The target is a DUF2846 domain-containing protein from Azonexaceae, possibly just one domain of it: MRSLLVAAAVLTVTGCANVPMGDPARSAEIKKFEPKSELAQIYVCRNSRTMGMGIRPDVELDGKQVAIIPRSTYLYQEVKPGTHTLVVKTLEHDSKMPFTIAAGEQKFFQTWISLGVLSGWGIIDEIDPKAGKECVTAGELLETAQR

The starting binder is a nanobody, numbered sequentially along its chain: QVQLVESGGGLVQAGGSLRLSCAASGNISGAYTRGWYRQTPGSQRELVATIGYLGPGGAGNTNYVDSVKGRFTISGDNAKNTVYLQMSSLKPEDTAVYYCNLILLNLRSNRLYEYWGQGTQVTVSS

Co-folded model of the target and the binder:
Amino acid sequence: MRSLLVAAAVLTVTGCANVPMGDPARSAEIKKFEPKSELAQIYVCRNSRTMGMGIRPDVELDGKQVAIIPRSTYLYQEVKPGTHTLVVKTLEHDSKMPFTIAAGEQKFFQTWISLGVLSGWGIIDEIDPKAGKECVTAGELLETAQR
Amino acid sequence: QVQLVESGGGLVQAGGSLRLSCAASGNISGAYTRGWYRQTPGSQRELVATIGYLGPGGAGNTNYVDSVKGRFTISGDNAKNTVYLQMSSLKPEDTAVYYCNLILLNLRSNRLYEYWGQGTQVTVSS
């Protein structure tokens, strides 16, 4: 009974206060930024700015949802080398970020909320690794959807 | 302190073209995104296009409102600290004051600083 309730709560958290968060011990390992020789690593980070703080974009990688990203959080994904597409989705806009990444390479992306027409737009940009590592280090790891 | 100055607005006939420029001055350091917004009287300022900054030689990711896709192009000249909006196939509904925006992330403080230009009028006559 207790394990079913814990599992259901973890799997179904979708509210403003209840976005699934990743394991802090895993976050500490990820924040070492150690390269992996056969895979590529991506980080998507949202800083602590309060503008648009009630807007929580969906993040998709190659057409599959990986997380909902509130402020002061990051997500981490290992991908095959090659071409991929990140999409940050909000009510009235999808911000698409195609990128190419090599084996052993790490890429960093920042997402933020811009003014839109009726609501804020989630925007995604690639940023340099120094800025990306600083954002990730200050953020909390999101639990990402498994395939 | 960053200052933004727009230029290139004016009166143009429908179907015509204009190129807006936004020159940034002052100390710019950190990661930043540039954008063009527009506003008509009685309406909220709305996003037109954004372009990110990926270092001195990098091209930034772009975003456009649907109503301008295929007609407007945002670009940057990082050596001149200038962002452009090339507007083509202009329509009367593009008539607005156009504002340049720069958002600068200070990663030490985890703060965004947002700067706006004074605006430049674009009027498209039928």
């Amino acid at each position: 009974m207790r394990s079913l309730l814990v599992a259901a709560a973890v799997l179904t958290v979708t509210g403003c206060a209840n976005v699934p968060m990743g394991d802090p011990a895993r976050s500490a390992e990820i924040k070492k930024f150690e390269p992996k020789s056969e895979l590529a690593q991506i980080y998507v980070c949202r800083n602590s700015r309060t503008m648009g703080m009630g807007i929580r974009p969906d993040v998709e990688l190659d057409g599959k949802q990986v997380a909902i990203i509130p402020r002061s959080t990051y997500l981490y994904q290992e991908v095959k080398p090659g071409t991929h597409t990140l999409v940050v989705k909000t009510l009235e806009h999808d911000s698409k970020m195609p990128f190419t990444i090599a084996a052993g390479e790490q890429k960093f992306f920042q997402t933020w909320i811009s003014l839109g027409v009726l609501s804020g737009w989630g925007i995604i940009d690639e940023i340099d690794p120094k800025a990306g590592k600083e954002c990730v280090t200050a953020g909390e790891l999101l639990e990402t959807a498994q395939r | 302190q960053v200052q933004l100055v727009e230029s290139g607005g004016g009166l143009v006939q429908a179907g015509g073209s204009l190129r807006l420029s936004c020159a940034a001055s002052g100390n710019i350091s950190g990661a930043y995104t540039r954008g063009w917004y527009r506003q008509t009287p009685g309406s909220q300022r709305e996003l037109v296009a954004t372009i990110g900054y990926l270092g001195p030689g990098g091209a930034g990711n772009t975003n456009y409102v649907d109503s301008v896709k295929g007609r407007f192009t945002i670009s940057g000249d990082n050596a001149k600290n200038t962002v452009y909006l090339q507007m083509s196939s202009l329509k009367p509904e593009d008539t607005a004051v156009y504002y340049c925006n720069l958002i600068l992330l200070n990663l030490r403080s985890n703060r965004l600083y947002e700067y706006w230009g004074q605006g430049t009028q674009v009027t498209v006559s039928s």

The site spans the target's strands and neighboring loops, with hydrophobic Trp112, Leu115, Trp121 and Ile127 among charged Arg49, Asp125 and Glu126. All three binder CDR loops touch it, as does the framework. Every structure and outcome here is computed, not measured. Each mutant is built from and compared with the reference, the best design so far.

## Mutant 1: CDR3

Glutamine in place of Leu107, threonine in place of Arg111, alanine in place of Leu112 and aspartate in place of Glu114 are together predicted to enhance affinity greatly. Leu107 rested on target Ala131, whereas Gln107 hydrogen-bonds to target Glu134, as an amide can and leucine cannot. The shorter Ala112 and Asp114 preserve the packing and salt bridge with target Arg49. Thr111 grazes target Ser48, and binder Tyr32 gains target Gln110 and Trp112. No substitution can be credited alone, and all four enter the reference.

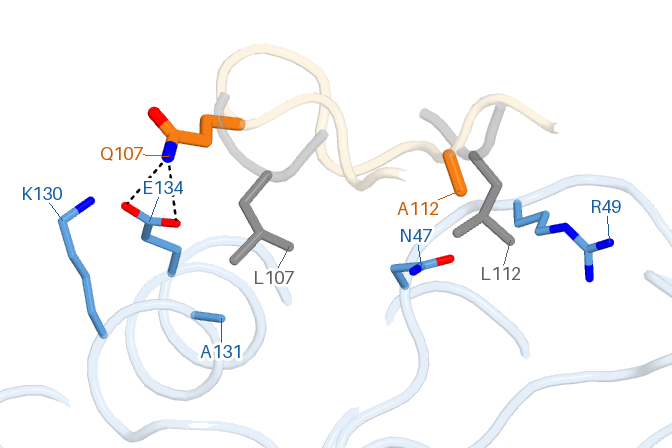
Glutamine in place of Leu107 and alanine in place of Leu112, with old side chains gray, new ones orange and target residues, including Arg49, Ala131 and Glu134, blue. Here and below, any dashes link polar atoms that lie close in one sampled model; only those that persist from model to model count as bonds in the text.

## Mutant 2: positions 33 and 103

With asparagine in place of Thr33 and valine in place of Ile103, predicted binding goes up. Asn33 still lies against target Trp112, while the smaller Val103 leaves it and only brushes target Arg49. The gains come elsewhere: binder Glu46 meets target Val117, and the backbone of binder Asn61 hydrogen-bonds to target Asp125. The interface may simply settle better. This becomes the reference.

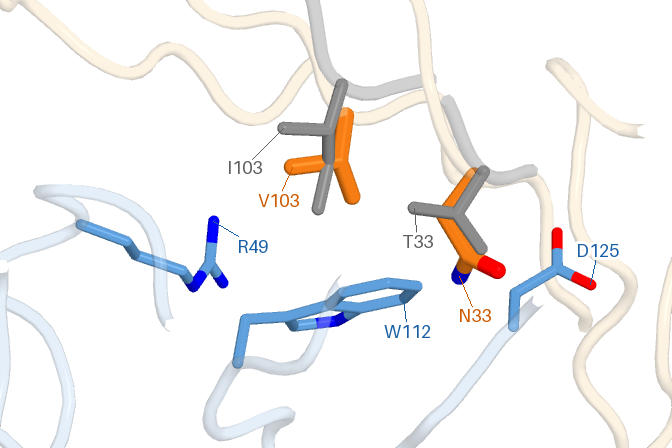
Asparagine in place of Thr33 and valine in place of Ile103, with target Arg49, Trp112 and Asp125.

## Mutant 3: positions 50 and 103

If valine is introduced in place of Thr50 and histidine in place of Val103, binding is expected to weaken sharply. Both gain contacts, Val50 with target Trp112 and His103 through a hydrogen bond to target Arg49. However, the binder shifts and its Tyr32 loses Trp112, suggesting that these local gains cost the wider fit.

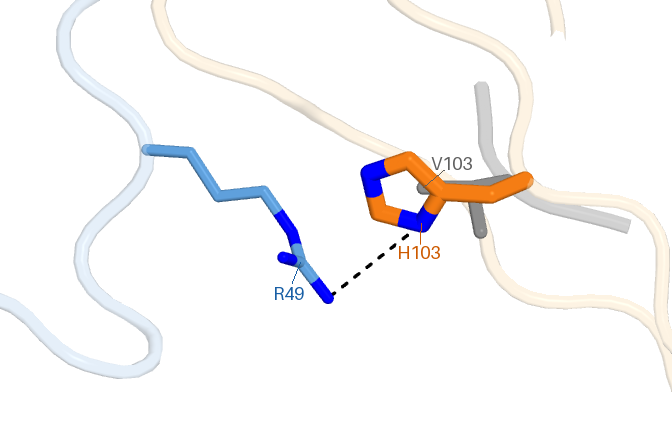
Histidine in place of Val103, with target Arg49.

## Mutant 4: CDR2

Alanine in place of Gly52 with phenylalanine in place of Leu54 is computed to be a large impairment. Ala52 presses on target Asp125, which glycine only grazed, and Phe54 merely skims target residues 126–128. Binder Asn61 rearranges, losing its hydrogen bond to the backbone of target Lys96. Even a methyl group may crowd position 52.

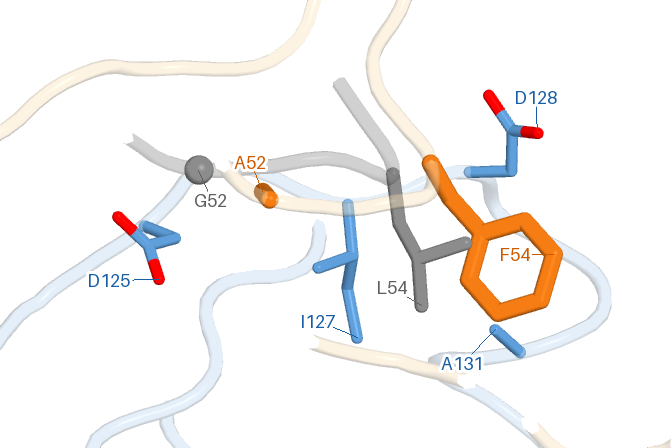
Alanine in place of Gly52 and phenylalanine in place of Leu54, with target Asp125, Ile127 and Asp128.

## Mutant 5: CDR1 and CDR2

Here phenylalanine goes in place of both Tyr32 and Gly55, isoleucine in place of Leu54 and alanine in place of Pro56. The modelled hold is neither tighter nor looser. Phe32 keeps a ring against target Trp112, and Phe55 takes over the packing on target Glu126 and Ile127 from Pro56, while Ile54 and Ala56 make no lasting contact. This looks like an even trade, and the reference stays.

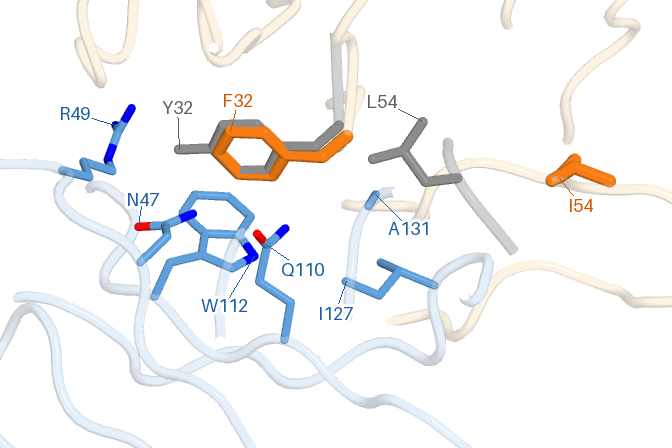
Phenylalanine in place of Tyr32 and isoleucine in place of Leu54, with target Gln110, Trp112 and Ile127.

## Mutant 6: positions 56 and 105

Serine in place of Pro56 and glycine in place of Leu105 greatly decrease predicted affinity. Pro56's packing on target Glu126 and Ile127 disappears, as does Leu105's faint touch on target Ser48. This time no Phe55 compensates, and both substitutions may make their loops more flexible.

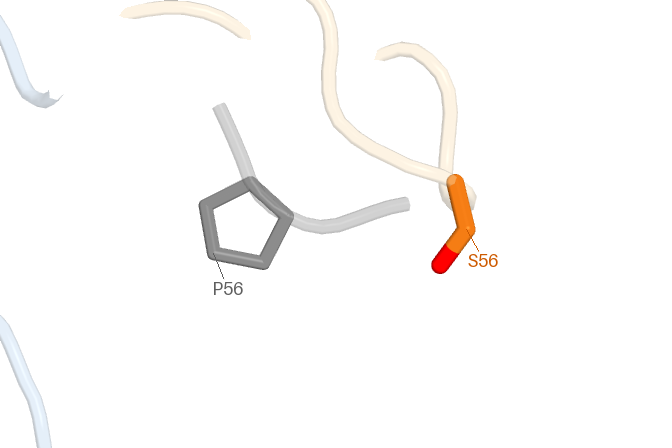
Serine in place of Pro56, with the old binder laid onto the new pose and no target residue near enough to draw.

## Mutant 7: positions 52 and 105

Tyrosine in place of Gly52 with isoleucine in place of Leu105 is a strongly affinity-reducing change in the prediction. The binder cannot be placed reliably, so its new contacts are unknown. A bulky ring where glycine sat beside target Asp125 is a plausible cause, consistent with mutant 4.

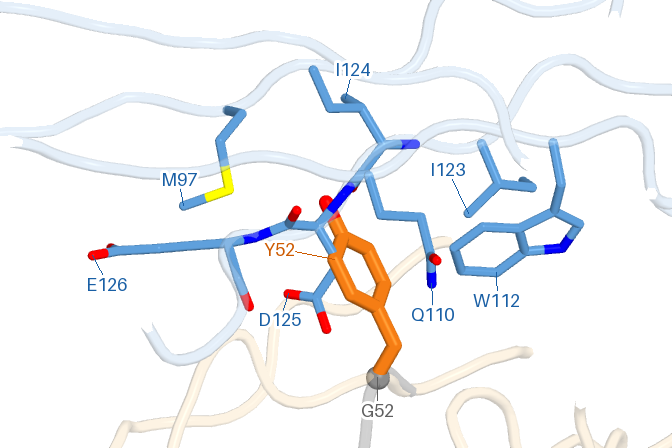
Tyrosine in place of Gly52, laid onto the earlier design's pose, with target Trp112, Ile124 and Asp125.

## Mutant 8: all three loops

With leucine in place of Tyr32, valine in place of Leu54, histidine in place of Leu105 and phenylalanine in place of Gln107, computed binding goes down. Leu32 touches target Gln110 instead of Trp112, and Val54 and His105 lose their predecessors' light contacts. Phe107 covers target Ala131 and Glu134, apparently too little to compensate.

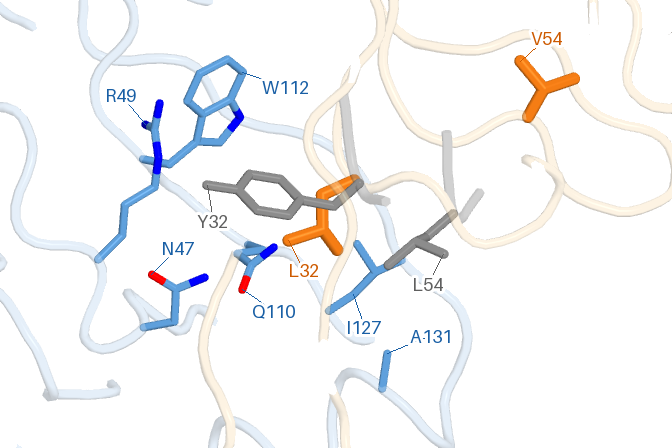
Leucine in place of Tyr32 and valine in place of Leu54, with target Gln110, Trp112 and Ile127.

## Mutant 9: positions 32 and 54

If glutamine goes in place of Tyr32 and lysine in place of Leu54, binding is expected to weaken. Gln32 gives up target Trp112 for a hydrogen bond to target Gln110, and Lys54 forms salt bridges with target Glu126 and Asp128. Such pairs often yield little when exposed to water. Binder Asn110 also loses a hydrogen bond to target Ser48.

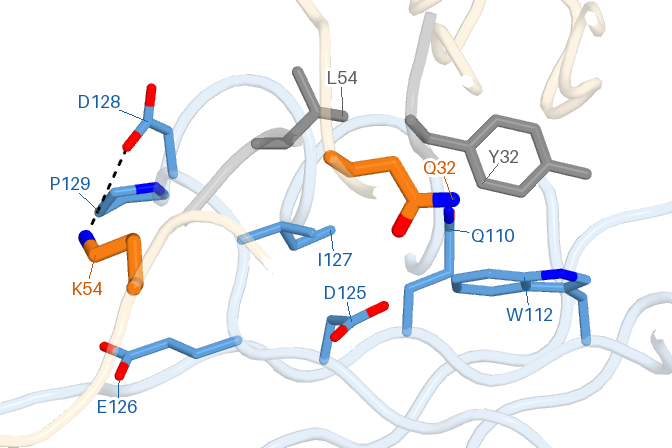
Glutamine in place of Tyr32 and lysine in place of Leu54, with target Gln110, Trp112, Glu126 and Asp128.

## Mutant 10: positions 33, 58, 105 and 107

Leucine in place of both Asn33 and Gln107, aspartate in place of Gly58 and alanine in place of Leu105 make a large predicted impairment. The leucines stay near target Trp112 and Glu134 respectively, but lack the amides' capacity for hydrogen bonding. Asp58 and Ala105 make no steady contact. Farther away, binder Leu47 loses its backbone hydrogen bond with target Gly116.

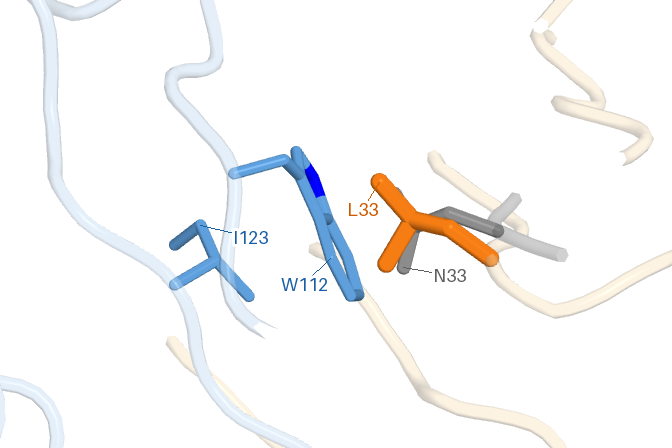
Leucine in place of Asn33, with target Trp112 and Ile123.

## Mutant 11: positions 32, 50, 53 and 54

The substitutions are aspartate in place of Tyr32, alanine in place of Thr50, isoleucine in place of Tyr53 and phenylalanine in place of Leu54. The modelled hold is much looser, and no dependable arrangement emerges. A small charged group is probably a poor replacement for a ring against target Trp112, though any of the four could contribute.

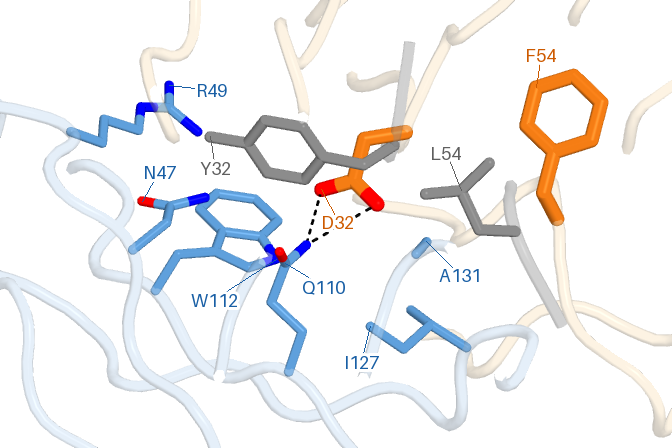
Aspartate in place of Tyr32 and phenylalanine in place of Leu54, with target Gln110, Trp112 and Ile127.

## Mutant 12: positions 58 and 105

Aspartate in place of Gly58 and alanine in place of Leu105 increase predicted affinity. Neither explains this directly: Asp58 stays off the target, and Ala105 just brushes target Asn47. Elsewhere, binder Asn33 takes over from Asn61 in hydrogen-bonding to target Asp125, and binder Arg45 meets target Leu115. Mutant 10 carried this same pair, which implicates one or both of its added leucines in that loss. Mutant 12 becomes the reference.

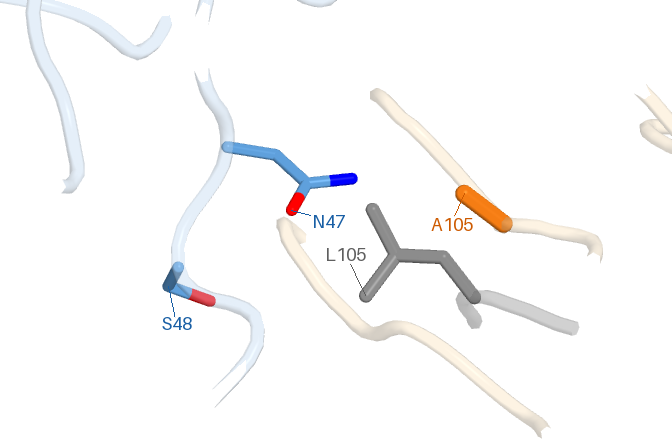
Alanine in place of Leu105, with target Asn47 and Ser48.

## Mutant 13: positions 32 and 114

Tryptophan in place of Tyr32 with glutamine in place of Asp114 is predicted to reduce affinity greatly. The complex is too uncertain to read. Neutral glutamine cannot keep the salt bridge with target Arg49, and tryptophan may be too large for tyrosine's place against target Gln110 and Trp112.

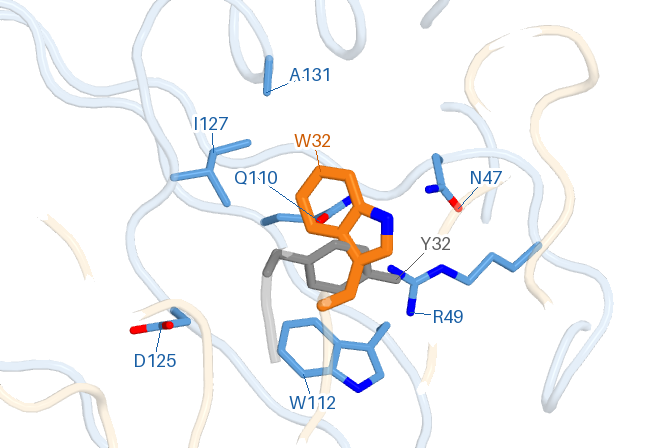
Tryptophan in place of Tyr32, with target Gln110 and Trp112.

## Mutant 14: positions 50 and 108

With lysine in place of both Thr50 and Arg108, computed binding falls steeply, and the binder's position is unresolved. Thr50 sat at the edge of target Ile123, where a long, charged side chain may fit badly. Lys108 keeps the charge that lay against target Glu134, so it seems the milder substitution.

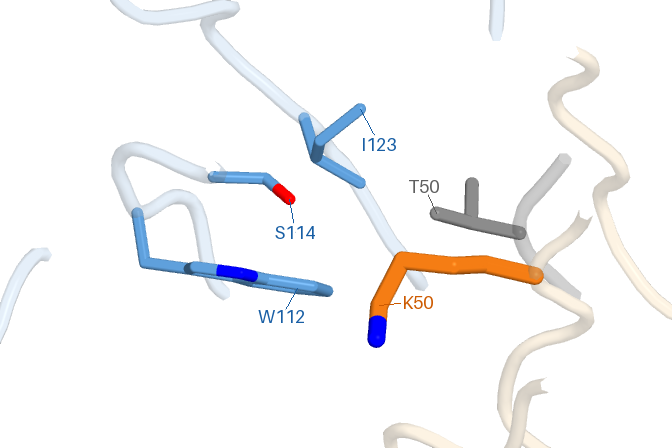
Lysine in place of Thr50, with target Trp112, Ser114 and Ile123.

## Mutant 15: CDR1 and CDR3

If phenylalanine goes in place of Tyr32, methionine in place of Val103, arginine in place of Asn110 and tyrosine in place of Asp114, binding is expected to weaken greatly. No trustworthy complex results. Mutant 5 tolerated Phe32, so suspicion falls on CDR3, where Val103 packed on target Trp112, Asn110 hydrogen-bonded to target Ser48 and Asp114 paired with target Arg49.

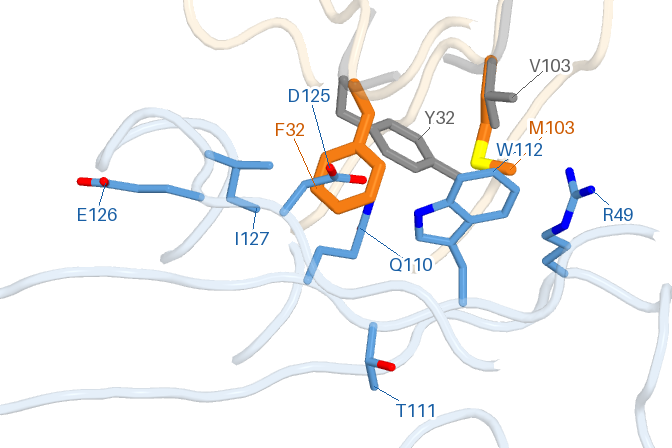
Phenylalanine in place of Tyr32 and methionine in place of Val103, laid onto the earlier design's pose, with target Arg49, Gln110 and Trp112.

## The resulting design

The best design is mutant 12, which also carries the substitutions of mutants 1 and 2. It has a confidently modelled interface and is predicted to bind far better than the start.

Its sequence is: QVQLVESGGGLVQAGGSLRLSCAASGNISGAYNRGWYRQTPGSQRELVATIGYLGPGDAGNTNYVDSVKGRFTISGDNAKNTVYLQMSSLKPEDTAVYYCNLVLANQRSNTAYDYWGQGTQVTVSS

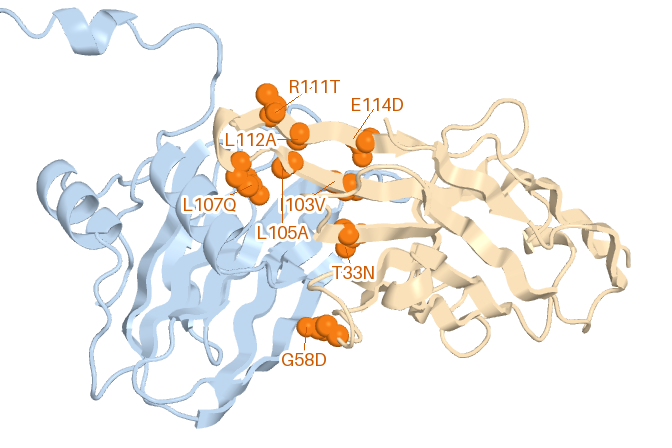
The final complex, with the target pale blue, the binder pale orange and side chains that differ from the start as orange spheres.

## What the target wants

Every mutant combines substitutions, so these preferences are inferences. Around target Trp112, the predictions favor a tyrosine-sized ring at binder position 32, a compact valine at 103 and an asparagine at 33 that also bonds to target Asp125. In CDR3 they favor an acid at 114 for target Arg49, Asn110 for target Ser48, and Gln107, which ends up bonded to target Gln110 and packed near target Glu134.

The framework, never substituted, carries much of the rest. Binder Tyr37, Leu47 and Val65 cover the target's hydrophobic stretch from Leu115 to Trp121, while Asn61 and Asn63 hydrogen-bond to its strands.

The predictions argue against enlarging binder Gly52, replacing Thr50, removing the charge at 114, making both 33 and 107 leucine, or dropping Pro56 without replacement packing. An added salt bridge or hydrogen bond does not ensure a predicted gain when existing contacts are lost along the way.